A tryptophan in a β-strand, accompanied by a phenylalanine and several aliphatic side chains, marks the site considered here on the HutD protein of Rhizobiaceae. Nearby strands and loops add polar and charged groups. The binder is a 66-residue minibinder with two helices.

Target sequence: MQILRSGTHKRMPWKNGRGETVEIAVFPQGATVDTFDWRVSMATVAEDGAFSVFPGIDRTLSILEGHGMELAIEDREKELLTQASAPYPFPADAPTTARLTDGTITDLNVMTRRGRFVHVVETISVPATIEPTDALTLLLCHHGEMQVTDGESTEILGELDCAILPAGRTATLTGSGHGFVIRLEERL

Starting binder sequence: MTKEERLIERLEALDKEYKELKEEFRRARREGSSEEEVKRVERETRVVLREFIVTVATLQAHLRAN

Predicted complex (target, then binder):
Amino acid sequence: MQILRSGTHKRMPWKNGRGETVEIAVFPQGATVDTFDWRVSMATVAEDGAFSVFPGIDRTLSILEGHGMELAIEDREKELLTQASAPYPFPADAPTTARLTDGTITDLNVMTRRGRFVHVVETISVPATIEPTDALTLLLCHHGEMQVTDGESTEILGELDCAILPAGRTATLTGSGHGFVIRLEERL
Amino acid sequence: MTKEERLIERLEALDKEYKELKEEFRRARREGSSEEEVKRVERETRVVLREFIVTVATLQAHLRAN
């Protein structure tokens, strides 16, 4: 298995100085916000505000740190998201505003280009197994430390390390803490 | 050839193979190829995509060491 270490993630401070985006992975390589087919990123959000609109993108958002935020998505009822909430999917091209519940939050965003990729994001806590699949599967360690064994190698994930899991093998997770399983599937 | 140059060449080859497999898949669907043939192309496309992502990660780790 290959590990994207947290120290290698691309940090992109916002021009307004009011937040930061940390890109864990993007496809195709070097893709911009206008050209990606999928993207896994984290954002630190210190103030209420509108989300950027991403035409033709589906998004799943999870709260990693902080007390949460209320999403107002066009044509939906308001949704309160906290660290206890399941990963929340919505269209990234729907106008959306956020109101922070109490102070700065950090969120996880998994984005896919509609018609090219779909994604599923699930929480996971150790001990656990991840069943073999042909879909591209990423494992993000959020809190604690995860030992990941795939039958050929054993790796240790610290916080915000991301593993690219091998196809066709069960991954066994031990250690402490929890994280996210991200599955990406191309619509051919 | 340096390690960086080999990895970049590998990425270019994987990108080309990926695009060819996507076109082959579209053609197989359009022409009504057998379910077995469509599934074969789909599996191969997934393998190449995974190899591409792993190769990108390897290149990023190599460049960070410099």
């Amino acid at each position: 298995m290959q590990i994207l270490r947290s120290g290698t993630h691309k940090r992109m401070p916002w021009k307004n100085g009011r937040g930061e985006t940390v890109e864990i992975a993007v496809f195709p390589q070097g893709a911009t916000v206008d050209t990606f087919d999928w993207r896994v990123s984290m954002a630190t959000v210190a103030e209420d505000g509108a989300f950027s609109v991403f035409p033709g993108i589906d998004r799943t958002l999870s709260i990693l740190e902080g007390h949460g935020m209320e999403l107002a998505i066009e044509d939906r009822e308001k949704e309160l998201l906290t660290q206890a909430s399941a990963p929340y999917p919505f269209p990234a091209d729907a106008p959306t505003t956020a109101r922070l519940t109490d102070g700065t939050i950090t969120d996880l965003n998994v984005m896919t280009r509609r018609g090219r990729f779909v994604h599923v994001v699930e929480t996971i806590s150790v001990p656990a197994t991840i069943e073999p699949t042909d879909a591209l599967t990423l494992l993000l360690c959020h809190h604690g430390e995860m030992q990941v064994t795939d039958g050929e190698s054993t790796e240790i994930l610290g916080e915000l390390d991301c593993a690219i899991l091998p196809a066709g093998r069960t991954a066994t997770l031990t250690g402490s803490g929890h994280g996210f399983v991200i599955r990406l599937e191309e619509r051919l | 050839m340096t390690k960086e140059e080999r990895l970049i060449e590998r990425l270019e080859a994987l990108d080309k193979e990926y695009k060819e497999l996507k076109e082959e898949f579209r053609r197989a669907r359009r022409e009504g190829s057998s379910e077995e043939e469509v599934k074969r192309v789909e599996r191969e496309t997934r393998v190449v995509l995974r190899e591409f992502i792993v190769t990108v990660a390897t290149l990023q780790a190599h460049l960070r060491a410099n």

All structures and binding changes are computed by a prediction model, and none is measured in the laboratory. Each trial makes a replacement in the binder and is compared with the baseline, the best design up to that point.

## Trial 1: Phe25Gly

Phe25Gly, in helix 1, is predicted to diminish binding and is not kept. Phe25 rests against target Leu188, whereas the glycine variant cannot be placed reliably on the target. Glycine removes the hydrophobic ring and is a poor helix former, and either effect could contribute.

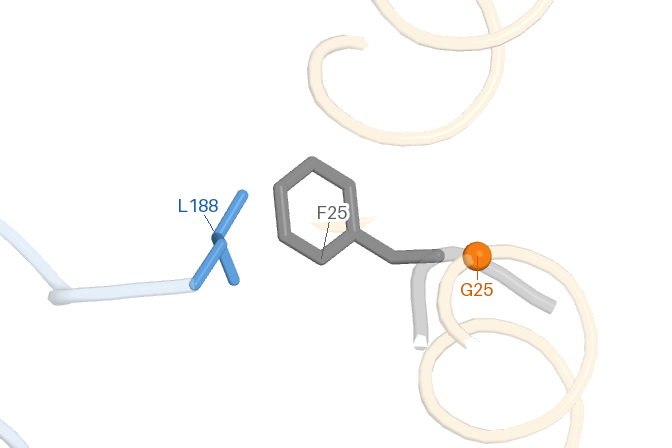
Phe25Gly beside target Leu188, with the old side chain in gray, the new residue in orange and the target in blue. The close-ups each come from a single predicted structure, whose polar contacts are dashed; a bond that most other predictions lack is treated as absent in the text.

## Trial 2: Ala65Asp

Ala65Asp, near the end of helix 2, is superior by the score and enters the baseline. Neither alanine nor aspartate makes a consistent contact with the target, so the contacts do not explain the gain.

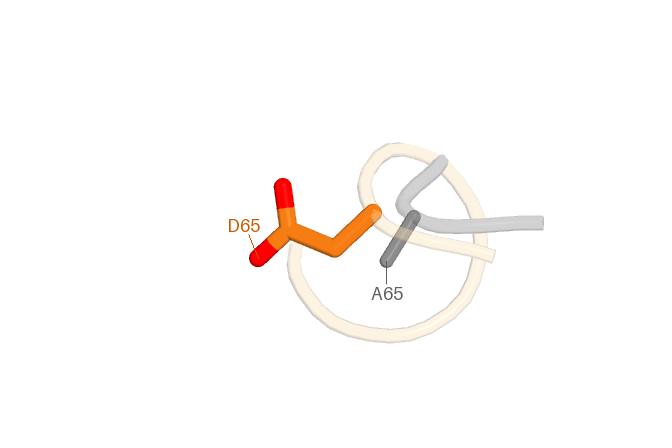
Ala65Asp, with no target residue near enough to be drawn.

## Trial 3: Tyr18Asn

Tyr18Asn, in helix 1, is expected to hurt substantially and is rejected. Tyr18 lies against target Phe27 and Glu186 and hydrogen-bonds to the latter. The variant has no well-defined binding mode, possibly because asparagine is too short to supply these contacts.

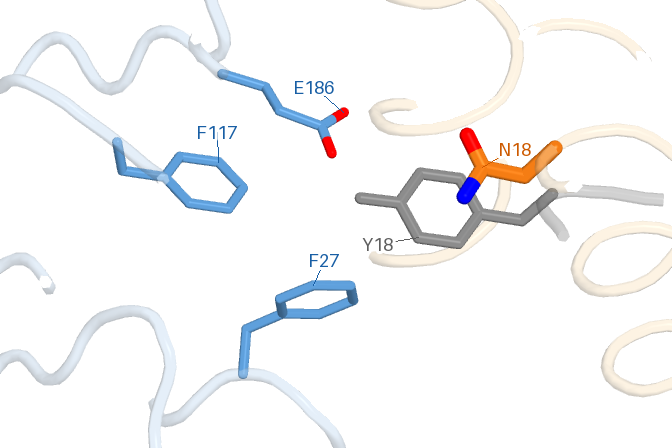
Tyr18Asn with target Phe27, Phe117 and Glu186.

## Trial 4: Arg50Lys

With Arg50Lys, in helix 2, the design is far less likely to bind, by the model, and the baseline stands. Arg50 hydrogen-bonds to the backbone of target Leu165 and leans on Pro166; with lysine, the binder's placement becomes uncertain. Positive charge alone therefore seems insufficient, and hydrogen-bond geometry may matter more.

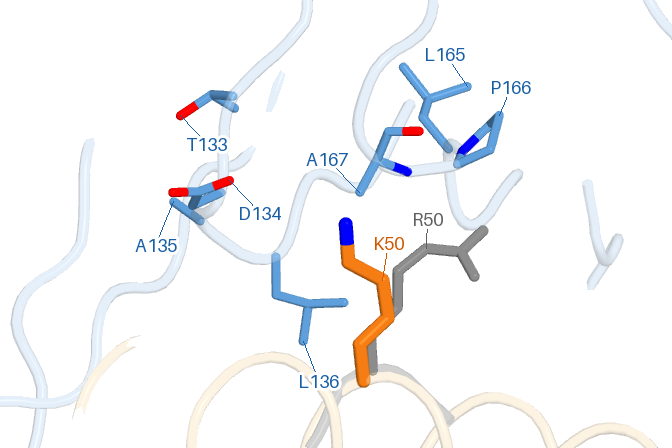
Arg50Lys among target residues including Asp134, Leu165 and Pro166.

## Trial 5: Ile53Arg

Ile53Arg, in helix 2, is predicted to be very harmful and is discarded. Ile53 sits among target Phe27, Trp38 and Ile164, and no credible complex emerges with arginine. A long, charged side chain is probably difficult to bury in this nonpolar patch.

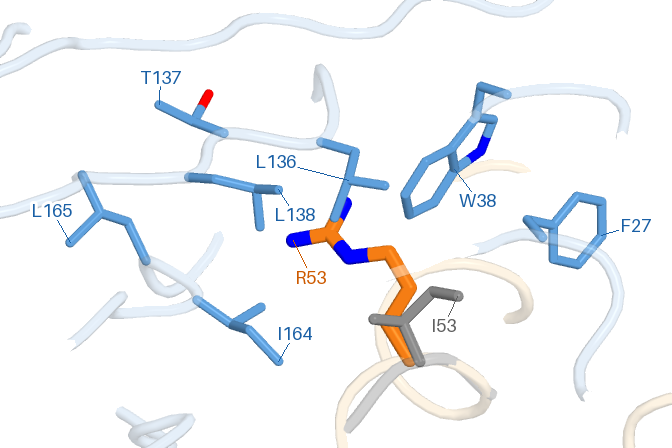
Ile53Arg overlaid on the baseline pose, near target Phe27, Trp38 and Ile164.

## Trial 6: Val54Arg

Val54Arg, at the next position, is markedly inferior by the score, so valine stays. Val54 touches target Gln2 and Ile164, while the arginine variant is not positioned with confidence. Added bulk and charge plausibly disrupt a close fit.

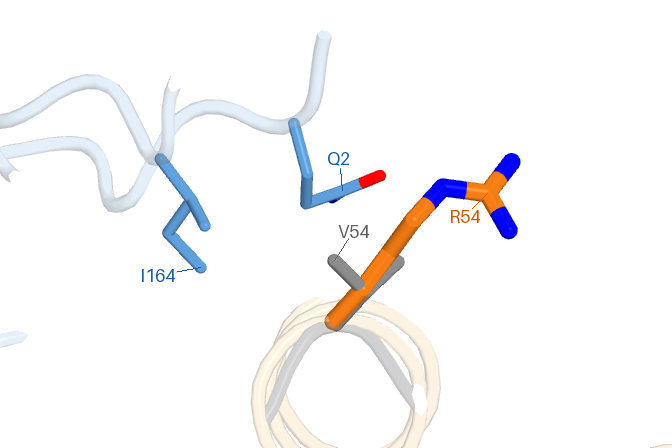
Val54Arg superimposed on the baseline pose, with target Gln2 and Ile164.

## Trial 7: Thr45Met

Thr45Met, in helix 2, is predicted to be harmless but offers no advantage and is not adopted. Methionine keeps threonine's contact with target Leu188 and also reaches Glu186. Elsewhere, binder Leu49 meets target Leu136, and binder Gln60 hydrogen-bonds to target Thr8. Binder Ile53 and Ala57, however, part from target Phe27 and Gln2, respectively, so gains and losses may cancel.

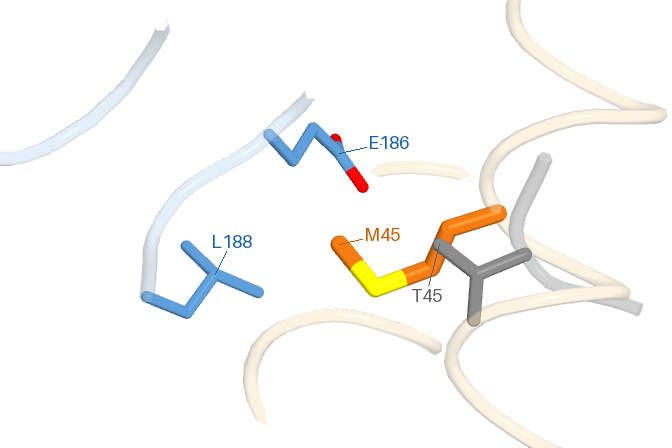
Thr45Met with target Glu186 and Leu188.

## Trial 8: Ile53Tyr

Ile53Tyr is predicted to diminish binding sharply and is set aside. Isoleucine's fit against target Phe27, Trp38 and Ile164 gives way to an unresolved arrangement. Taken with the arginine result, this suggests that the position tolerates large, polar-tipped side chains poorly, even aromatic ones.

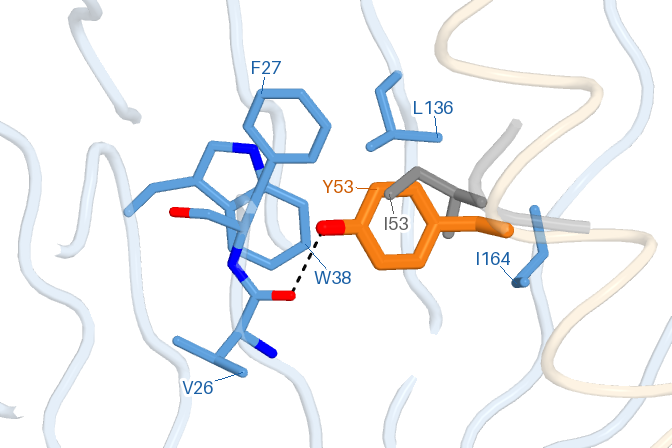
Ile53Tyr near target Phe27, Trp38, Leu136 and Ile164.

## Trial 9: Tyr18Asp

Tyr18Asp makes the design much less likely to bind, by the model, and is not retained. No dependable docking remains once tyrosine's contacts with target Phe27 and Glu186 are removed. Aspartate could repel Glu186, but neutral asparagine also fares badly, so loss of the tyrosine is the simpler explanation on this baseline.

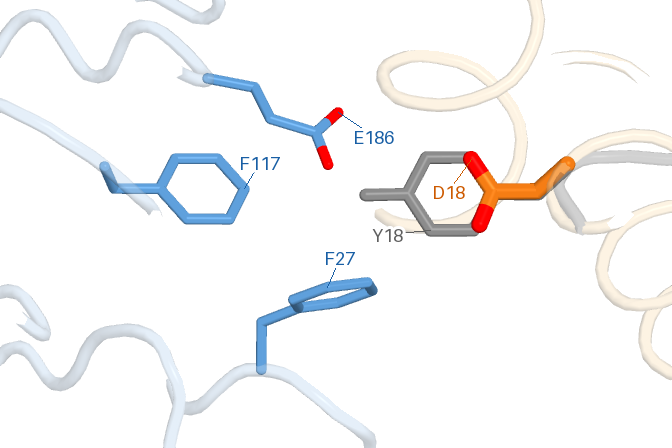
Tyr18Asp laid onto the baseline pose, beside target Phe27, Phe117 and Glu186.

## Trial 10: Val54Ala

Val54Ala is expected to hurt greatly, leaving the baseline unchanged. Alanine lacks two methyl groups of the side chain that meets target Gln2 and Ile164, and the model cannot settle on a complex. With both a smaller and a larger residue disfavored, the position appears to need a close match in size.

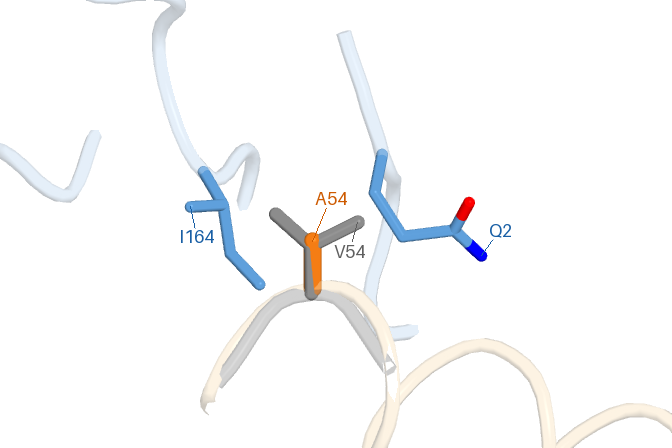
Val54Ala mapped onto the baseline pose, next to target Gln2 and Ile164.

## Trial 11: Ala57Phe

Ala57Phe, in helix 2, is predicted to boost binding strongly and joins Ala65Asp in the baseline. Alanine contacts target Gln2 and Leu4, whereas phenylalanine spans Leu4, Ala25, Trp38 and Ile164. The ring probably buries hydrophobic surface that a methyl group cannot reach.

Distant contacts shift too. Binder Arg43 forms a salt bridge with target Asp134, and binder Arg46 transfers its packing from Asp134 to Glu185. In helix 1, Tyr18 loses target Phe27, and Lys22 loses its salt bridge to target Glu186.

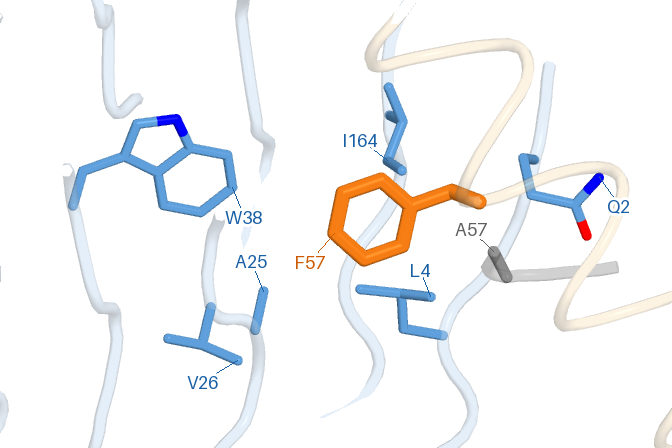
Ala57Phe with target residues including Leu4, Ala25, Trp38 and Ile164.

## Trial 12: Tyr18Asn

Tyr18Asn, repeated on the present baseline, is predicted to be neutral and is not carried forward. Asparagine gives up tyrosine's packing and hydrogen bond with target Glu186 and finds no lasting partner. Binder Lys22 regains its salt bridge to Glu186 and touches target Leu188, while binder Arg46 trades a hydrogen bond to the Glu186 backbone for packing against that residue. The contrast with trial 3 suggests that an interface containing Phe57 depends less on Tyr18.

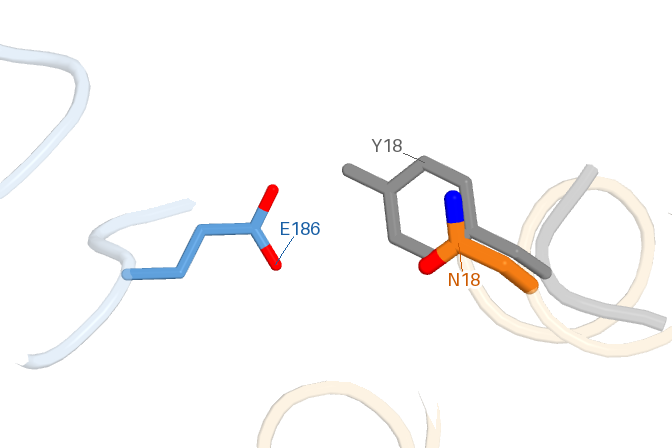
Tyr18Asn beside target Glu186.

## Trial 13: Val47Arg

Val47Arg, in helix 2, is roughly equivalent by the score, and the baseline keeps valine. Val47 only grazes target Asp134, and arginine forms no persistent contact despite its complementary charge. The position appears peripheral.

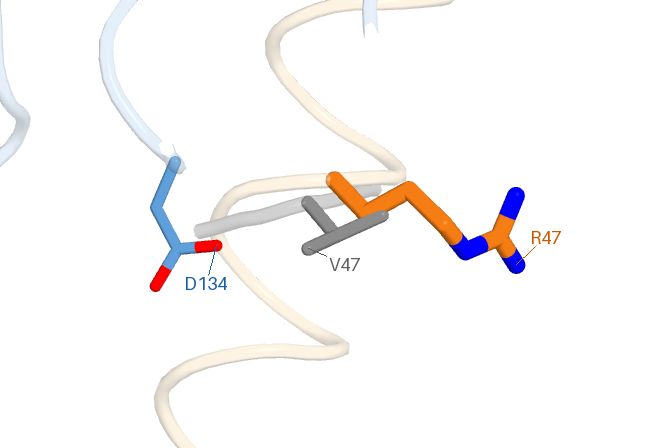
Val47Arg near target Asp134.

## Trial 14: Arg50Ser

Arg50Ser is predicted to be helpful and is added to the baseline. By this stage, Arg50 hydrogen-bonds to the backbone of target Thr133 and Asp134 and lies against Asp134, Leu136 and Ala167. Serine nestles against Leu136, Pro166 and Ala167, hydrogen-bonding to the Ala167 backbone. Binder Glu51 now contacts target Pro166 and forms a salt bridge with Arg169, and binder Arg46 again touches target Asp134.

The small hydroxyl side chain may let the helix sit closer to this loop while still engaging its backbone. Lysine offers no such saving in bulk, although it is tested on a different baseline.

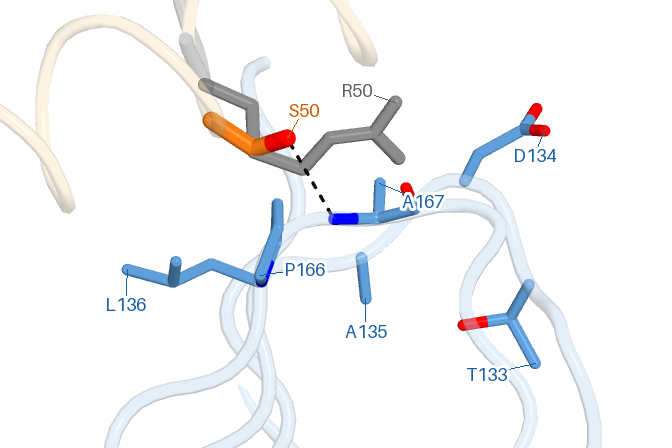
Arg50Ser with target residues including Asp134, Leu136, Pro166 and Ala167.

## Trial 15: Val54Met

Val54Met is far inferior by the score and is dropped. Methionine preserves valine's current contacts with target Ile164 and Pro166 and adds Leu165, while binder Val47 picks up target Asp134. However, binder Ser50 loses its packing against target Pro166 and Ala167, and binder Glu51 also leaves Pro166. The longer side chain may push the helix off the loop, consistent with the narrow size preference inferred from arginine and alanine.

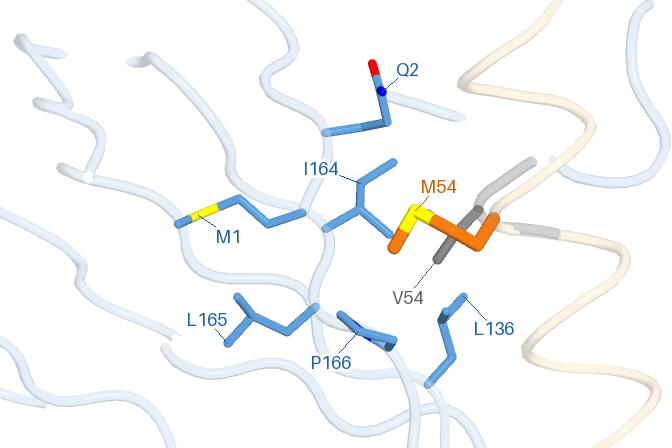
Val54Met among target residues including Ile164, Leu165 and Pro166.

## Final design

The best design is Arg50Ser + Ala57Phe + Ala65Asp. By the model, it is far more likely to bind than the starting design, and its interface is predicted with confidence.

Final binder sequence: MTKEERLIERLEALDKEYKELKEEFRRARREGSSEEEVKRVERETRVVLSEFIVTVFTLQAHLRDN

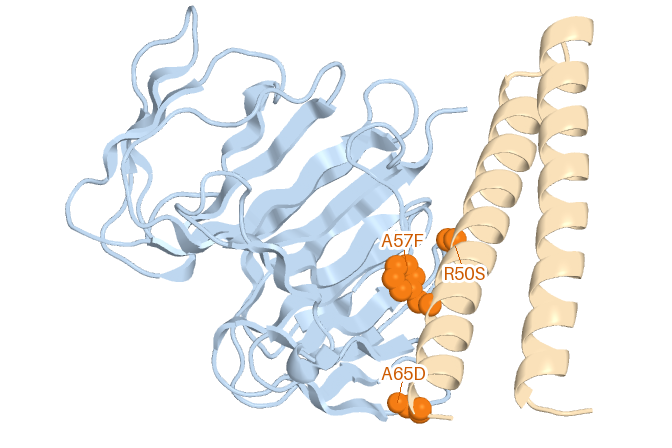
The final complex, with the target in pale blue, the binder in pale orange and the side chains of Ser50, Phe57 and Asp65 as orange spheres.

## What the predictions favor

Helix 2 carries most of the modelled interface. The predictions favor a large hydrophobic ring at binder position 57, against target Leu4, Ala25, Trp38 and Ile164. Beside it they favor branched aliphatic residues: Ile53 on target Phe27 and Leu136, and Val54 on target Ile164 and Pro166. With Phe57 present, a small hydrogen-bonding residue suits position 50.

Charged residues border this core, with binder Arg46 pairing with target Asp134 and Glu185, and binder Glu51 with target Arg169, although neither position is varied. On helix 1, Phe25 covers target Leu188, while Tyr18 seems to matter greatly only before Phe57 is introduced. Aspartate is preferred to alanine at position 65 for no evident structural reason, and positions 45 and 47 tolerate the replacements tried.

The predictions argue against glycine at binder position 25, lysine in place of Arg50, arginine or tyrosine at 53, and either shrinking or enlarging Val54. Short polar residues at position 18 are also disfavored when position 57 is alanine.